Engineer: The target is a peptidase from an unclassified Streptomyces, possibly just one domain of it: MGEMQMSRYPVAPGCELNVRSGPGTGYAVVDVLPQGATVPVNCQTPGTTVSGPYGTSNIWDNIGNGRFVSDAYVKTGSDGYVAARCG

The starting minibinder is: ESESEAFMRRFDRYMRQFFYYLEAGRDKDASFIRFAEETLRLLESGQHLPEDDDQREPHHNMLRAVRRYLRKARRAAAS

Modelled complex:
């Protein structure tokens, strides 16, 4: 599994975004990203399905340090994976 | 296709288009108000939500955002 250069992607305009300790809404919220945030996407993994600004998706983005956000709120320009799978 | 699946397809389409308007800076267009009103109606219906509560925070965030931008567009149009 190769390392990918991290690109930063914007969170949907006008939205705050929960940051969780794992890939799902059942994991603790450990931070909240403010409106206008951008995030790195280190790797991606399936988790809880969330319906958000960019569609309904089970993809969760690892944004570093064991922190995850739902990809449904992140403008990657793709409905699928844009980074390596986690693990 | 079930009625639930058809609703989700429509919901996803409206949400993507709503945020497209915002990202393109077209949230002041006359067409945005009518589109945002329909988007809001879909969100308020709650039909996109599963029966458990683990998606209620994302729902509240989306609802707050859509309401904020619709209010802003209405104020701009009234001037």

Analyst: Every structure and outcome here is a computed prediction, not a laboratory measurement.

Engineer: The first round mutates the binder's methionine 8 to tyrosine and glutamate 57 to asparagine. What happens to binding?

Analyst: It is predicted to weaken. Met8 in helix 1 rests on target Thr56, while Glu57 in helix 3 hydrogen-bonds to target Asn18 and salt-bridges target Arg20. The variant cannot be placed reliably, perhaps because neutral asparagine cannot form that bridge.

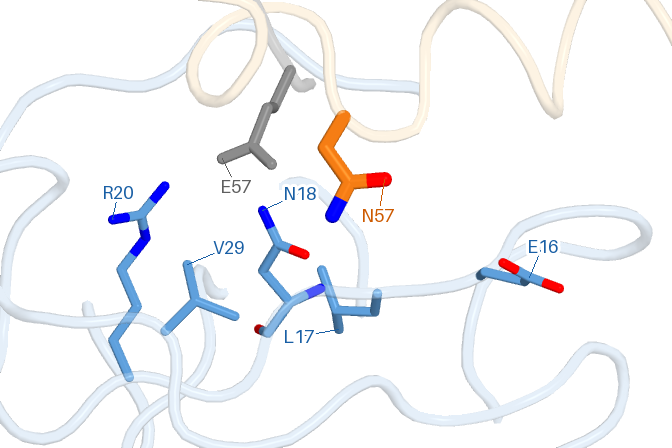
Glutamate 57 to asparagine near target Asn18 and Arg20, with the old side chain gray, the new one orange and target residues blue. Only one of the repeated predictions is pictured each time, with dashes for its possible hydrogen bonds; only those that persist from model to model count as bonds in the text.

Engineer: Are leucine 22 to serine, alanine 65 to glycine and tyrosine 69 to arginine an improvement on the starting design, or a regression?

Analyst: A predicted regression, with no dependable pose. Leu22 sits against target Pro13, Tyr69 covers target Gly14, and Ala65 grazes the same loop. Smaller or more polar replacements may cover it poorly.

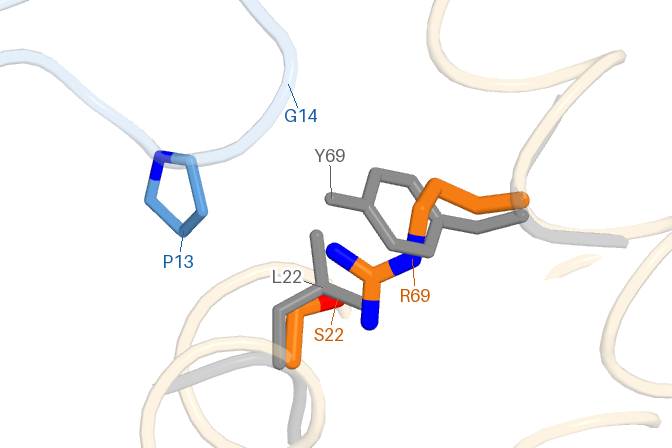
Tyrosine 69 to arginine and leucine 22 to serine by target Pro13 and Gly14, overlaid on the earlier pose.

Engineer: Is binding preserved with methionine 15 to glutamine and arginine 16 to glutamine?

Analyst: Preserved and improved, in the prediction, so both stay. Gln15 keeps methionine's packing on target Pro53 and adds a hydrogen bond to target Ser51's backbone. That may outweigh losing Arg16's bonds to target Tyr54 and Asp79. Binder Asn61 also gains a hydrogen bond to target Tyr73.

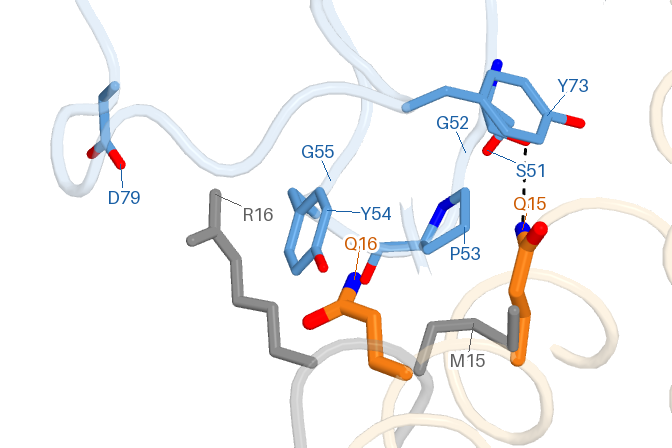
Methionine 15 and arginine 16 to glutamine near target Ser51, Pro53, Tyr54 and Asp79.

Engineer: Do phenylalanine 19 to tyrosine and asparagine 61 to valine give better affinity than the best design so far?

Analyst: No, far poorer predicted affinity, and the placement is uncertain. Phe19 nestles among target Ala12, Pro13, Cys15 and Pro53, a largely nonpolar patch that may not welcome a hydroxyl. Valine also cannot make Asn61's hydrogen bond.

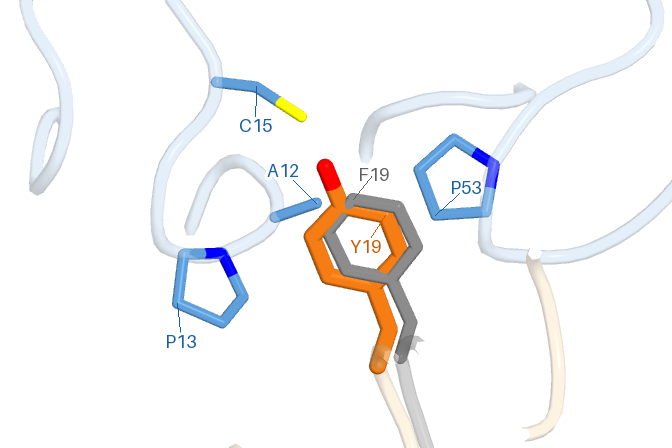
Phenylalanine 19 to tyrosine among target Ala12, Pro13, Cys15 and Pro53.

Engineer: Would you expect glutamine 16 to arginine, alanine 24 to lysine and aspartate 52 to arginine to destabilise the complex?

Analyst: No, it is predicted to be stabilised, and all three are kept. The contacts don't show why: Arg16 doesn't recover its old bonds, Lys24 has no lasting target contact, and Arg52, in a binder loop, only brushes target Ser51.

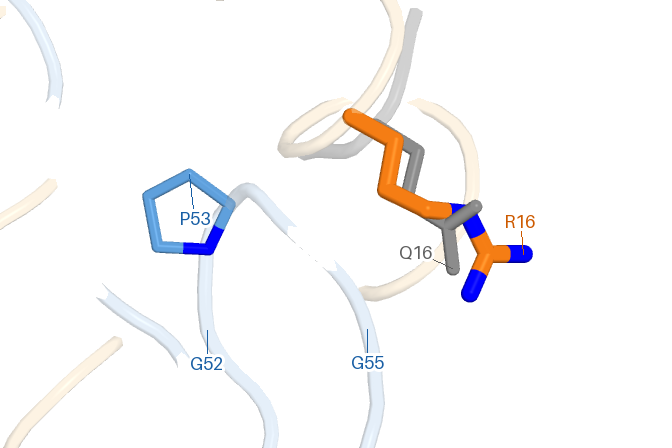
Glutamine 16 to arginine beside target Gly52, Pro53 and Gly55.

Engineer: Do aspartate 12 to asparagine and glutamate 23 to alanine reduce affinity?

Analyst: Yes, predicted affinity falls sharply, with no trustworthy pose. Asp12 now only skims target Ser51, but Glu23 in helix 1 hydrogen-bonds to target Tyr54 and salt-bridges target Lys75. Alanine can do neither, making it the likelier cause.

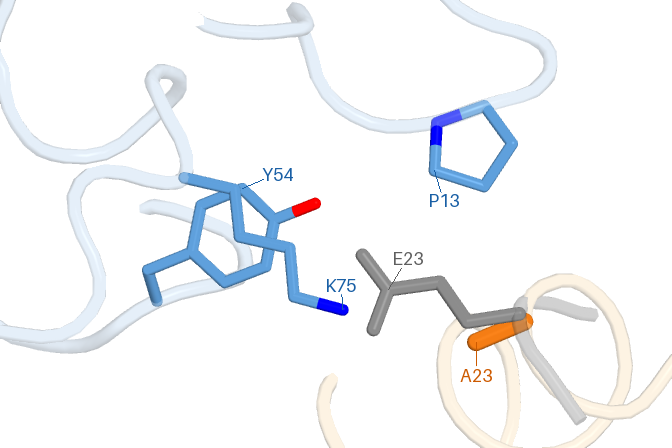
Glutamate 23 to alanine near target Tyr54 and Lys75, overlaid on the earlier pose.

Engineer: How would you characterise aspartate 12 to asparagine with phenylalanine 19 to leucine and asparagine 61 to isoleucine?

Analyst: Predicted binding is badly impaired, and the binder's position is unclear. Leucine may fill the patch between target Pro13 and Pro53 less well than a flat ring, and isoleucine cannot hydrogen-bond to target Tyr73.

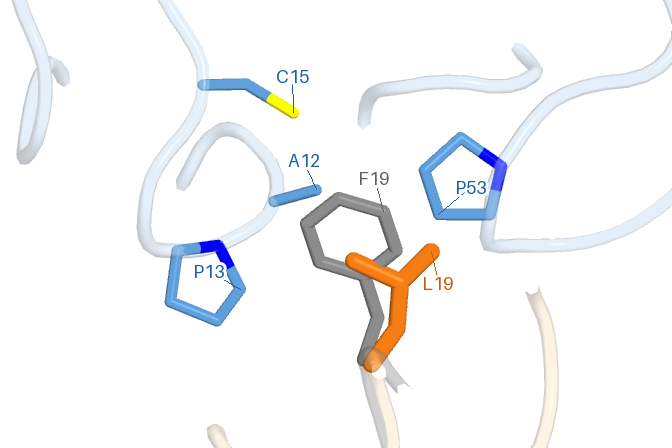
Phenylalanine 19 to leucine by target Pro13 and Pro53, overlaid on the earlier pose.

Engineer: Are glutamine 15 to methionine and glutamate 57 to aspartate a step forward or back?

Analyst: A long step back in the prediction, without a reliable pose. Methionine gives up the bond to target Ser51. Aspartate keeps the charge but may be too short for target Asn18 and Arg20.

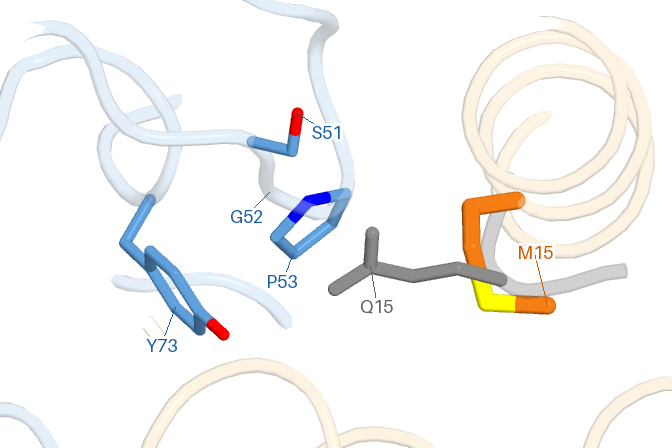
Glutamine 15 to methionine near target Ser51, Gly52 and Pro53.

Engineer: Does binding survive aspartate 54 to lysine, glutamate 57 to aspartate and proline 58 to phenylalanine?

Analyst: No, modelled binding is greatly reduced, and no pose is convincing. In helix 3, Asp54 hydrogen-bonds to target Ser51, and Pro58 lies against target Val50 and Ser51. Larger residues may crowd that loop, though the shortened Asp57 is also suspect.

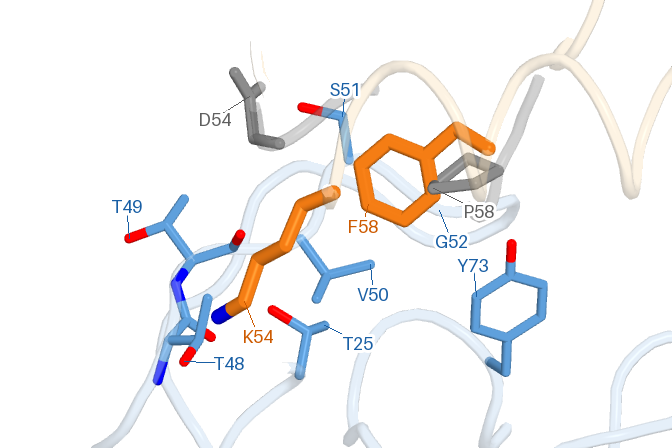
Proline 58 to phenylalanine and aspartate 54 to lysine along target Thr49 to Ser51, overlaid on the earlier pose.

Engineer: Is affinity better with glutamine 15 to phenylalanine, aspartate 54 to threonine and arginine 68 to serine?

Analyst: No, it is predicted to be much poorer, with the placement unresolved. Both Gln15 and Asp54 bond to target Ser51, and Arg68 in helix 3 salt-bridges target Glu16. Disturbing any of these could be responsible.

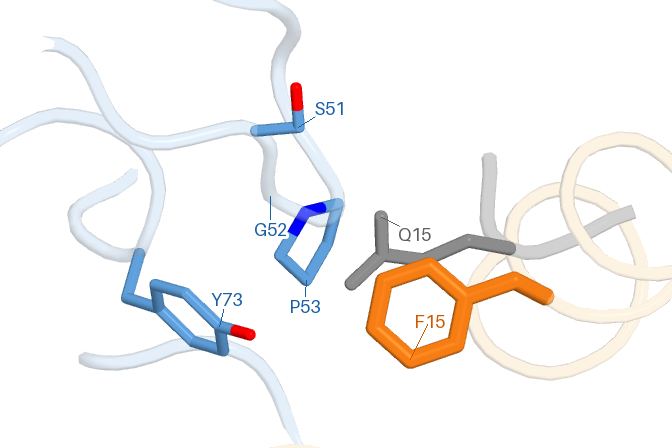
Glutamine 15 to phenylalanine near target Ser51, Pro53 and Tyr73.

Engineer: Would aspartate 12 to arginine, glutamate 23 to aspartate and glutamate 57 to serine destabilise the complex?

Analyst: Yes, severely, by the prediction, leaving no credible pose. Serine cannot salt-bridge target Arg20, aspartate may fall short of target Lys75, and position 12 reverses its charge.

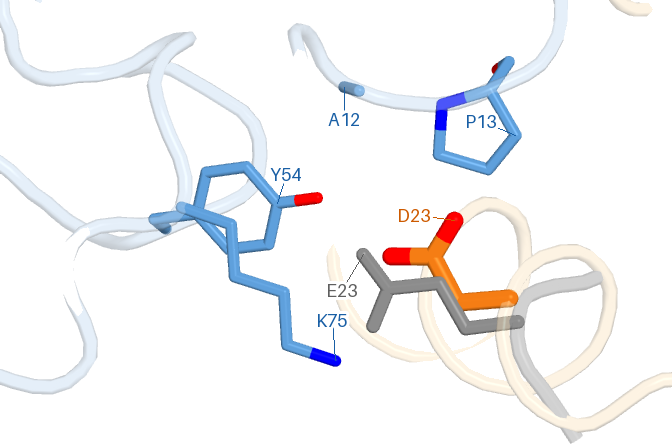
Glutamate 23 to aspartate near target Tyr54 and Lys75, overlaid on the earlier pose.

Engineer: Do aspartate 54 to histidine and asparagine 61 to isoleucine lower affinity?

Analyst: Yes, predicted affinity decreases. His54 loses the bonds to target Ser51 and only grazes nearby threonines. Ile61 packs against target Cys15 and Tyr73, but without asparagine's hydrogen bond. The added nonpolar contact apparently does not make up for the polar losses.

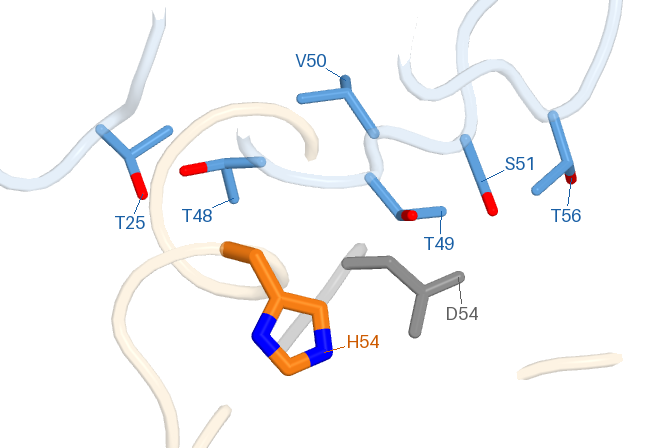
Aspartate 54 to histidine near target Thr25, Thr48, Thr49 and Ser51.

Engineer: What is the outcome of glutamate 23 to lysine and glutamate 57 to lysine?

Analyst: Heavily impaired binding is predicted, with no settled pose. The glutamates pair with target Lys75 and Arg20, so lysines probably turn attraction into repulsion.

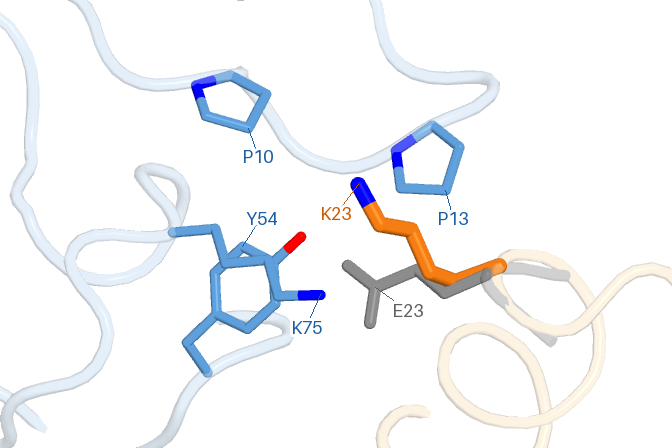
Glutamate 23 to lysine near target Tyr54 and Lys75, overlaid on the earlier pose.

Engineer: Do glutamine 15 to methionine, aspartate 54 to glutamine and proline 58 to leucine improve on the best design so far?

Analyst: They are a large predicted regression. Leu58 packs against target Ser51 through Pro53 and Tyr73, but positions 15 and 54 lose their bonds to target Ser51. The binder shifts, and its Glu23 stops hydrogen-bonding to target Tyr54. Extra bulk may be displacing it.

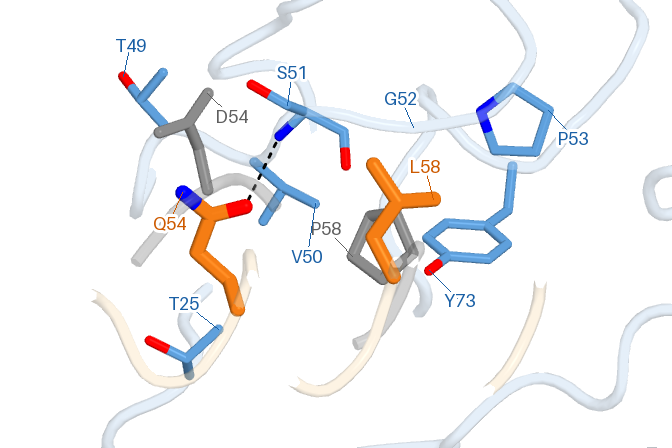
Aspartate 54 to glutamine and proline 58 to leucine along target Val50 to Pro53, with the old binder overlaid on the new pose.

Engineer: Is binding maintained with glutamine 47 to alanine and histidine 60 to glycine?

Analyst: Maintained and improved, according to the prediction, and both carry forward. Neither position, in a loop and helix 3 respectively, makes steady target contact before or after. Binder Asn61 gains packing on target Tyr73, so the benefit may be indirect.

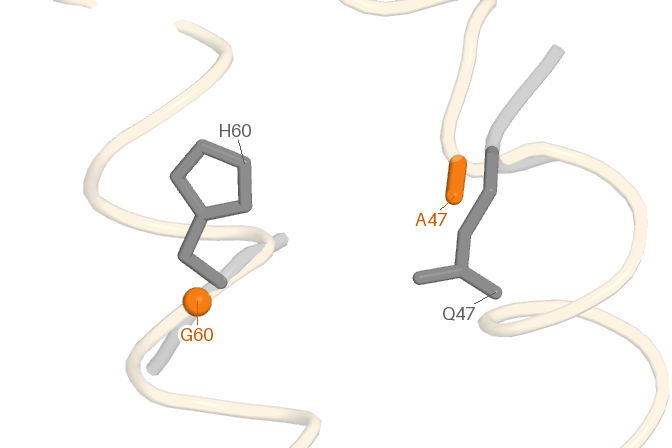
Glutamine 47 to alanine and histidine 60 to glycine, with no target residue close enough to draw.

Engineer: Do phenylalanine 11 to tyrosine, aspartate 12 to asparagine and proline 58 to leucine raise affinity?

Analyst: No, computed affinity is far poorer, and the pose is doubtful. All three original residues only brush the target around its Ser51, so lost contacts explain little. Bulk at 58 is again a possible cause.

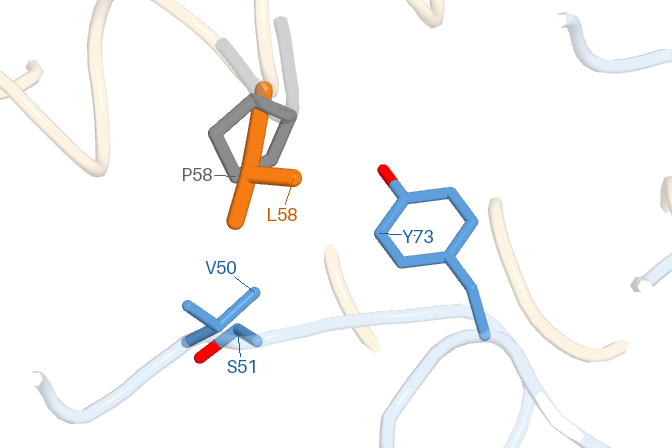
Proline 58 to leucine near target Val50, Ser51 and Tyr73.

Engineer: Should aspartate 12 to glutamate, aspartate 54 to alanine and proline 58 to serine make the complex less stable?

Analyst: No, greater stability is predicted, and all three are retained. The longer Glu12 hydrogen-bonds to target Ser51 and Thr56, which aspartate was only grazing. Ser58 bonds to target Ser51's backbone, as proline cannot. Ala54 gives up packing on target Thr48, apparently an affordable loss.

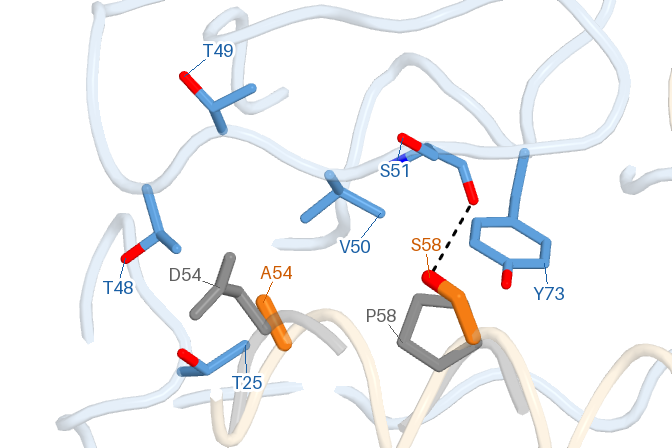
Aspartate 54 to alanine and proline 58 to serine along target Thr48 to Ser51.

Engineer: Do leucine 22 to valine and serine 79 to glutamine cost affinity?

Analyst: No, predicted affinity increases, so both stay. Val22 still packs on target Pro13, and position 79 remains without steady contact. Binder Glu23 regains its hydrogen bond to target Tyr54, perhaps helped by its smaller neighbour.

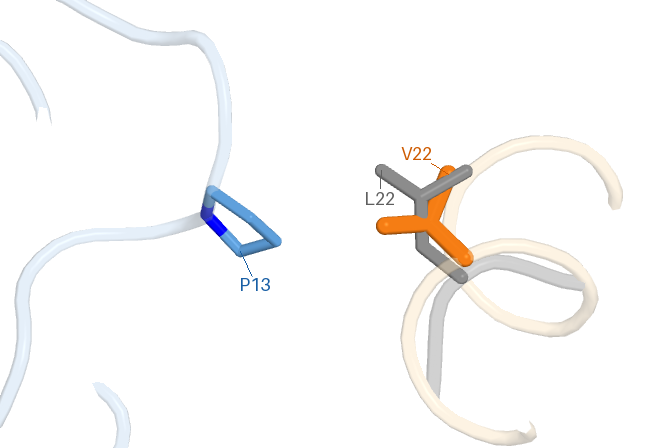
Leucine 22 to valine beside target Pro13.

Engineer: How does binding fare with glutamate 23 to leucine and arginine 68 to serine?

Analyst: It is predicted to be greatly impaired. Leu23 packs on target Pro13 and Tyr54 but loses the Tyr54 hydrogen bond and Lys75 salt bridge. Ser68 drops arginine's contacts with target Gly14, Glu16 and Gln35. Packing seems a poor substitute for these polar links.

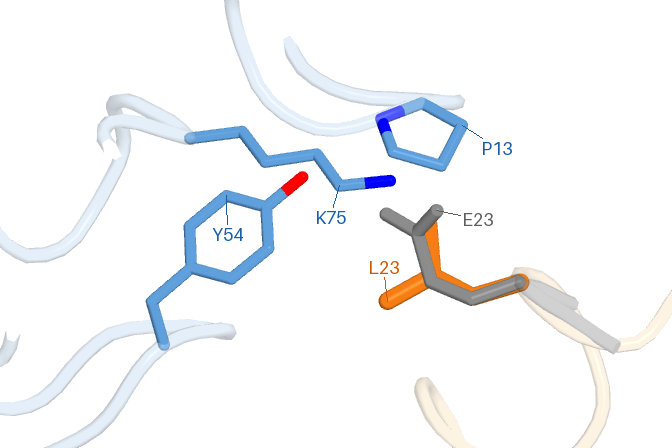
Glutamate 23 to leucine near target Pro13, Tyr54 and Lys75.

Engineer: Which design is best overall, and what does this target want?

Analyst: The one from the round introducing Val22 and Gln79, predicted to bind far better than the start and with a confidently modelled interface: ESESEAFMRRFERYQRQFFYYVEKGRDKDASFIRFAEETLRLLESGAHLPERDAQRESHGNMLRAVRRYLRKARRAAAQ

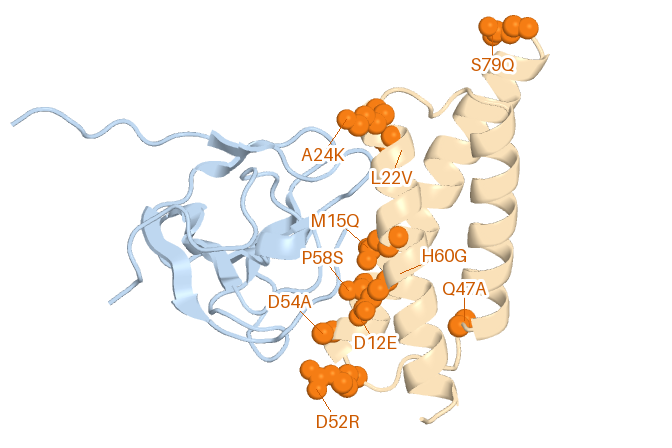
The final complex, with the target pale blue, the binder pale orange and side chains that differ from the start as orange spheres.

Analyst: The predictions favor a nonpolar core, with binder Phe19 on target Pro13, Cys15 and Pro53, and binder Val22 and Tyr69 on that same Pro13. Around it they favor long charged side chains: Glu23 for target Lys75, Glu57 for target Arg20, and Arg68 for target Glu16. Hydrogen-bonding groups complete the interface, with binder Glu12, Gln15 and Ser58 meeting target Ser51, and binder Asn61 meeting target Tyr73.

They disfavor shortening, neutralising or reversing those charges, replacing Phe19, putting nonpolar residues at 15 or 61, and adding bulk at 54 or 58. Since every round combines mutations, each single-position preference remains an inference.